Designing a minibinder against ATP synthase subunit delta

The target, ATP synthase subunit delta from Clostridia: MSNRSLARRYAQALFLSSQEKDMLNEVEAELKMVVKTIEDSEQLAAIINRDVISPDEKKALLVKVFDGKISSQTMNFIKLVLDKRREKYLQEMLVEYTILANTARNMLEAEVRTAAELSPRQEEQLKKSLSDFTGKEVLLKIELDPSLLGGVVIRIGDKVYDGSARQQLQSLKKRLESVHFEGDRGEIAT

The starting design, a 64-residue minibinder: MEELLRLLRRLLRLASNGYEALEYVLYFIEILEAIGEGDESFLRRFRRRIRSFIRYLRRRRRRR

The binder's second helix lay across a helical face of the target, running from Arg9 past Ala13 and Leu16 to a patch around Asn76, Phe77 and Leu80. All structures and outcomes here were computed, and none was measured. Each step mutated the template, meaning the best design up to that point.

Step 1. Leu26Val and Glu30Asp shortened two side chains on the binder's second helix. Leu26 had rested on the target's Arg9, Tyr10 and Ala13, while Glu30 only grazed Arg9. Computed binding fell sharply, and the variant had no reliable pose. Lost reach may have mattered, but the two mutations could not be judged separately.

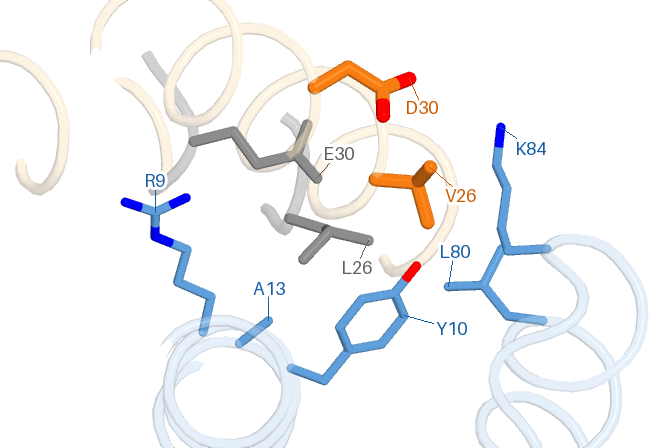
Leu26Val and Glu30Asp near the target's Arg9, Tyr10 and Ala13, with old side chains gray, new ones orange and target residues blue. Only one of the repeated predictions is pictured each time, with dashes for its possible hydrogen bonds; a bond that most other predictions lack is treated as absent in the text.

Step 2. Gly18Glu added an acidic side chain where the binder just brushed the target's Asn76. The design ranked far lower and could not be placed with confidence. There may be too little room for glutamate so close to the target.

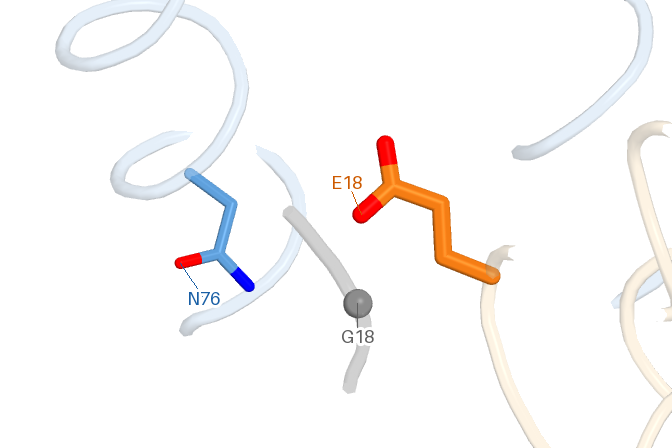
Gly18Glu laid onto the template's pose, beside the target's Asn76.

Step 3. Leu43Ser replaced a third-helix residue that had no lasting contact with the target. The ranking was essentially unchanged. Serine made no steady contact either, which probably explains the indifference.

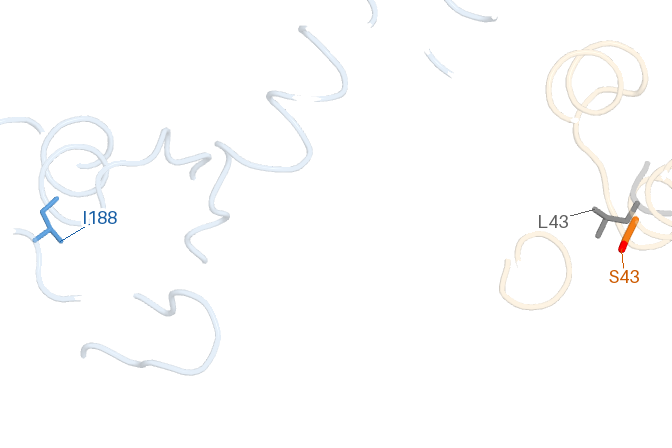
Leu43Ser, shown with the target's Ile188.

Step 4. Leu5Ile, at a first-helix position with no steady target contact, accompanied Leu26Val, at the contact with the target's Arg9, Tyr10 and Ala13. The pair was predicted to impair binding, and the pose was uncertain. Suspicion fell on the mutation shared with step 1, since valine is shorter than leucine and less comfortable in a helix.

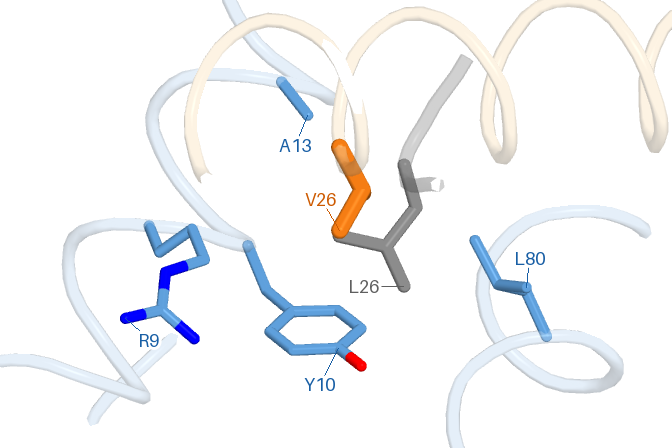
Leu26Val with the target's Arg9, Tyr10, Ala13 and Leu80.

Step 5. Gly18Glu and Leu26Val were combined, altering the light touch on the target's Asn76 and the packing around its Tyr10. This variant ranked lower, again without a dependable pose. The drop was milder than with Gly18Glu alone, a difference the contacts could not explain.

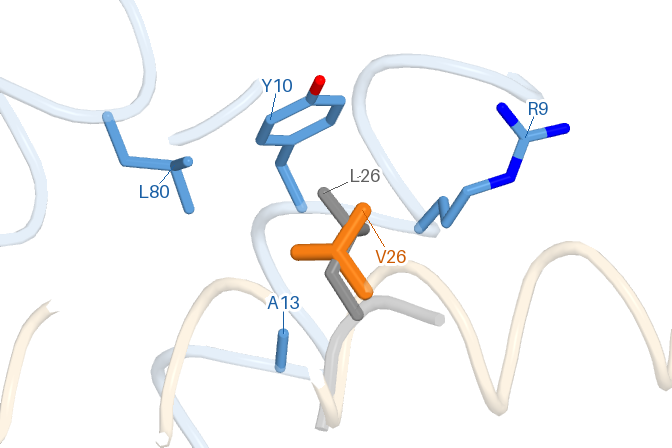
Leu26Val beside the target's Arg9, Tyr10 and Ala13.

Step 6. Leu12Ile and Ile29Leu swapped isomers on the first and second helices. Leu12 had no steady partner, whereas Ile29 lay against the target's Arg9, Gln12, Ala13 and Leu16. The result was a large predicted gain, and this design became the template.

Leu29 kept Gln12 and Ala13, while Ile12 now met the target's Leu16, Ser17 and Glu20. More of the first helix joined in: the binder's Leu5 reached Leu16, its Arg9 leaned on Glu20, and its Arg13 formed a salt bridge with that glutamate. Meanwhile, the binder's Val25 lost Leu16 and its Leu26 lost Ala13. Engaging another helix likely drove the gain, though neither mutation could be credited alone.

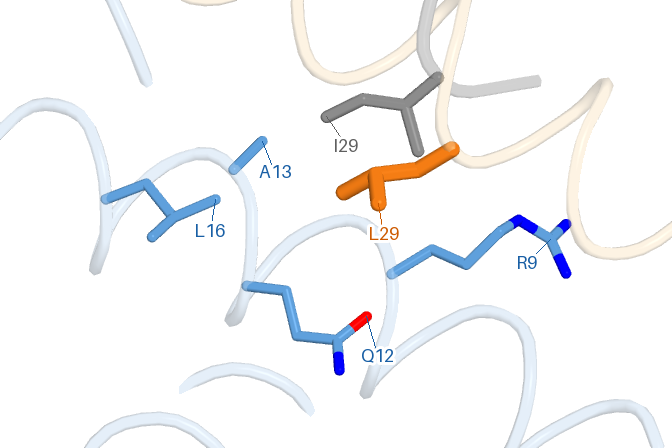
Ile29Leu among the target's Arg9, Gln12, Ala13 and Leu16.

Step 7. Gly18Glu was paired with Glu30Asp. In the new template, Gly18 skimmed the target's Lys21 and Asn76, and Glu30 lay against its Arg9. Computed binding went down steeply, leaving no trustworthy pose. Crowding at position 18 could account for this, as in step 2, despite the nearby lysine's favorable charge.

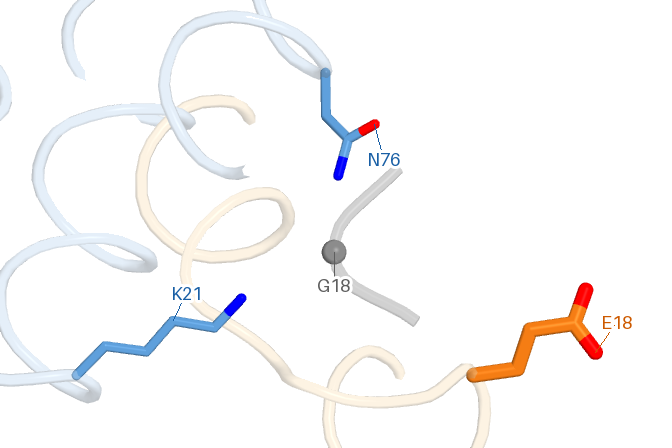
Gly18Glu laid onto the template's pose, near the target's Lys21 and Asn76.

Step 8. Arg9His and Tyr19Gly changed both contacting helices. The binder's Arg9 had formed a salt bridge with the target's Glu20, and Tyr19 had covered Asn76, Lys79 and Leu80 while hydrogen bonding to Asp83. Together they were predicted to destabilize the complex severely, and no clear pose emerged. Losing either the charge or the aromatic ring could have been responsible.

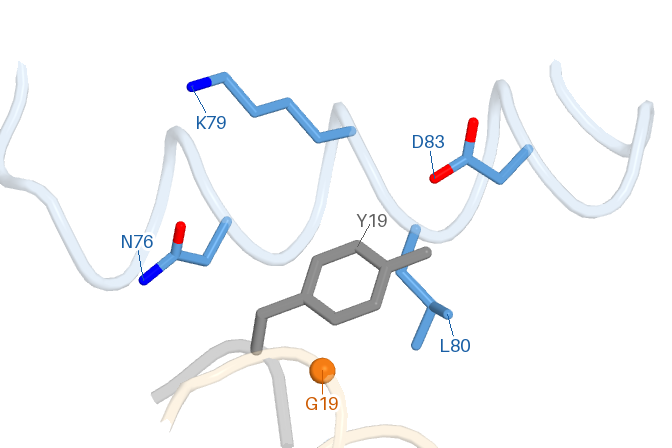
Tyr19Gly laid onto the template's pose, with the target's Asn76, Lys79, Leu80 and Asp83.

Step 9. Glu33Gln neutralized a second-helix residue that hydrogen bonded to the target's Ser5 and both packed and formed a salt bridge with its Arg9. A large predicted loss followed. Gln33 hydrogen bonded to both partners but could not supply the salt bridge. Since the two side chains are similar in shape, negative charge near this arginine appeared to matter.

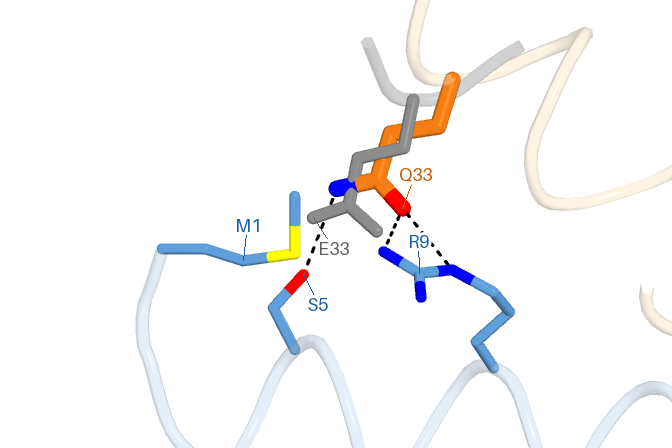
Glu33Gln with the target's Met1, Ser5 and Arg9.

Step 10. Arg9His was tried alone, at the binder's salt bridge to the target's Glu20. It ranked far below the template. His9 offered Glu20 only a hydrogen bond. The binder's Leu5 and Ile12 lost the target's Leu16, and Ile12 also lost Ser17, while Val25 and Leu29 regained Leu16 and Leu26 regained Ala13. This partial return to the starting arrangement suggested that arginine's length and charge had helped hold the first helix in place.

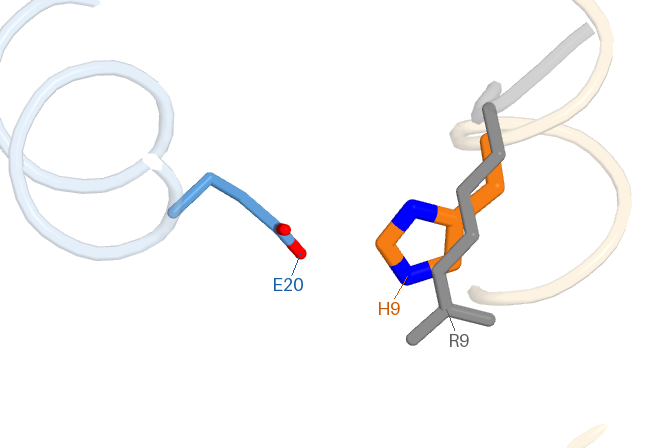
Arg9His beside the target's Glu20, with the old binder laid onto the new pose.

Step 11. Leu29Met put a flexible, unbranched side chain where leucine touched the target's Gln12 and Ala13. Computed binding went down. Met29 kept Gln12 but lost Ala13, although the binder's Leu8 picked up the target's Leu16. A branched side chain may fit better over the small alanine.

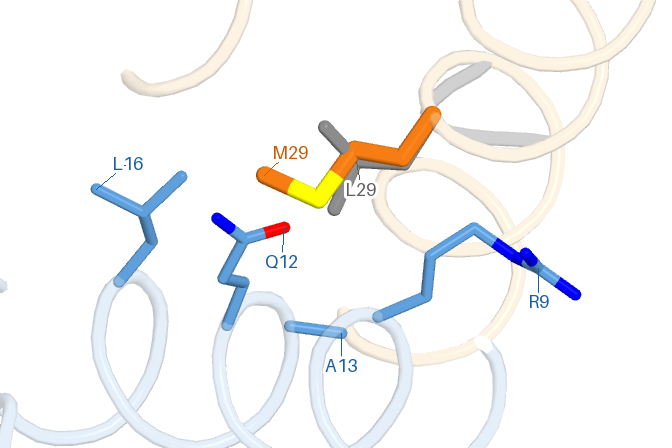
Leu29Met among the target's Arg9, Gln12, Ala13 and Leu16.

Step 12. Arg9Lys and Glu33Val changed the binder's salt-bridge partners for the target's Glu20 and Arg9, respectively; Glu33 had also hydrogen bonded to Ser5. The variant ranked much lower, with no convincing pose. Valine can make neither of glutamate's polar interactions, so the loss did not show whether lysine could stand in for arginine.

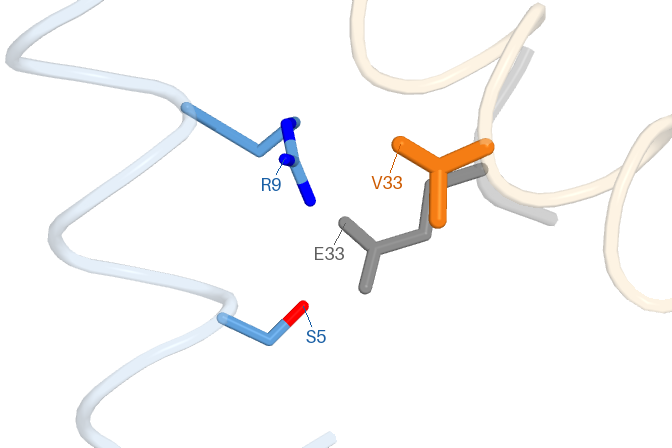
Glu33Val near the target's Ser5 and Arg9.

Step 13. Tyr19Ile replaced the ring that lay over the target's Asn76, Lys79 and Leu80 and offered its hydroxyl to Asp83. This was predicted to impair binding badly, and the pose became unreliable. Hydrophobicity alone seemed insufficient, as isoleucine lacks both the broad flat face and the hydrogen bond.

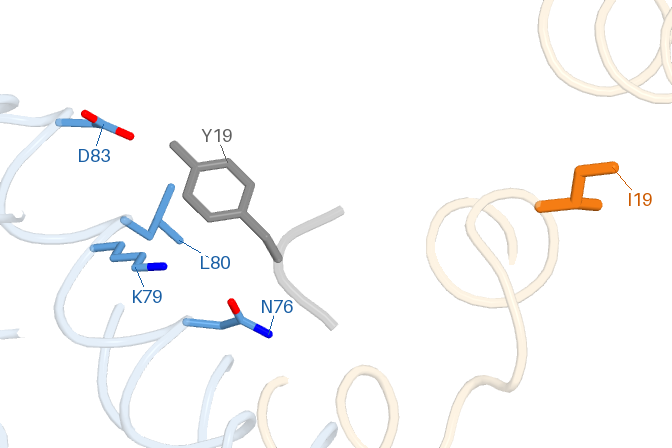
Tyr19Ile laid onto the template's pose, with the target's Asn76, Lys79, Leu80 and Asp83.

Step 14. Leu26Trp came with Glu30Asp. Leu26 had sat against the target's Arg9 and Tyr10, with Glu30 also on Arg9. The predicted loss was large, and the binder found no well-defined position. Tryptophan may be too bulky where valine seemed too short, though neither was tested alone.

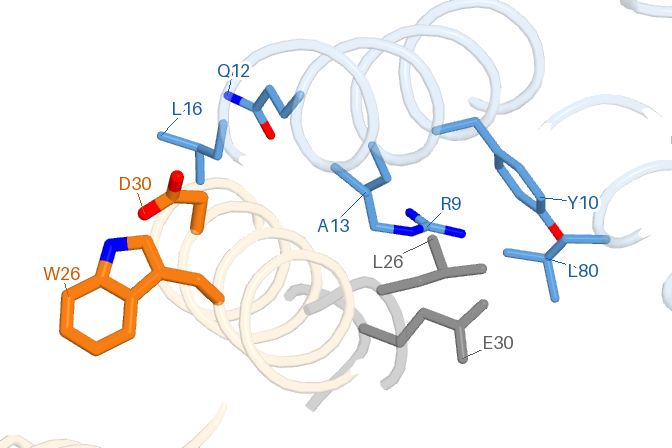
Leu26Trp and Glu30Asp laid onto the template's pose, near the target's Arg9, Tyr10 and Ala13.

Step 15. Gly36Pro altered the loop after the binder's second helix, where glycine made no steady target contact. It ranked higher and was carried forward as the template. Pro36 also stayed clear of the target, so its contacts gave no explanation. Proline restricts the backbone and may have steadied the loop.

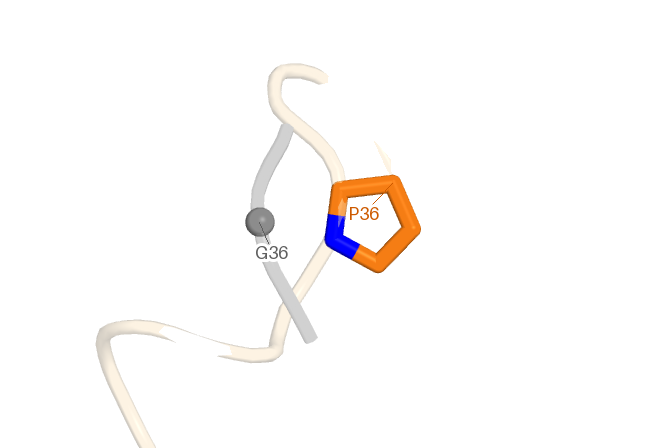
Gly36Pro, with no target residue close enough to be drawn.

Step 16. Leu5Ile and Glu30Asp were made together. Leu5 touched the target's Leu16, and Glu30 by now formed a salt bridge with its Arg9. Computed binding held about level, so the template stayed. Both new residues kept those interactions. The binder's Leu8 gained Leu16 and its Arg9 hydrogen bonded to the target's Gln19, while Glu33 lost its salt bridge, perhaps tolerably because Asp30 still supplied one. This hinted that the earlier losses involving these mutations owed more to the changes at positions 18 and 26, although the templates differed.

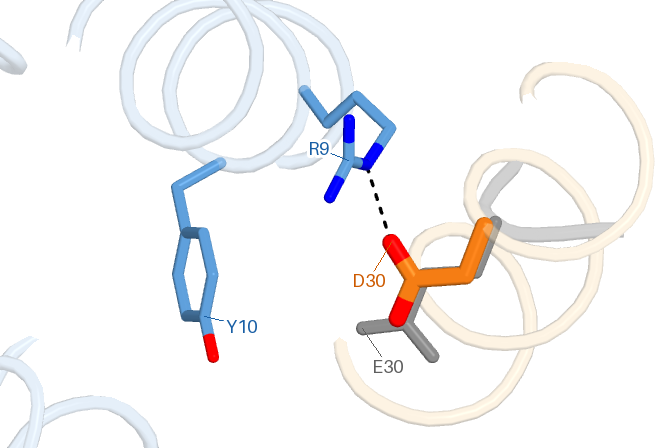
Glu30Asp beside the target's Arg9 and Tyr10.

The best design was the one from step 15, carrying Leu12Ile, Ile29Leu and Gly36Pro. It ranked far higher than the start and had a confidently predicted interface.

Its sequence: MEELLRLLRRLIRLASNGYEALEYVLYFLEILEAIPEGDESFLRRFRRRIRSFIRYLRRRRRRR

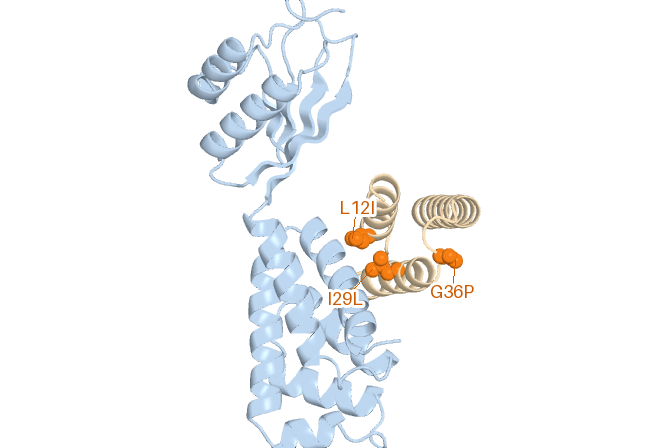
The final complex, with the target pale blue, the binder pale orange and side chains that differ from the start as orange spheres.

For this target, the predictions favored a hydrophobic core of contacts flanked by complementary charges. On the binder's second helix, that meant Tyr19 over the target's Leu80 and Asp83, Leu22 against Leu14 and Phe77, Val25 and Leu29 on Ala13, and Leu26 on Tyr10. Acidic residues at binder positions 30 and 33 answered the target's Arg9. On the first helix, aliphatic residues at 5 and 12 covered the target's Leu16, while arginines at 9 and 13 faced its Glu20. Proline was preferred over glycine at loop position 36.

The predictions argued against glutamate at binder position 18, losing the tyrosine at 19, methionine at 29, and removing the charge at 9 or 33. Less certainly, they also disfavored a smaller or much larger side chain at 26.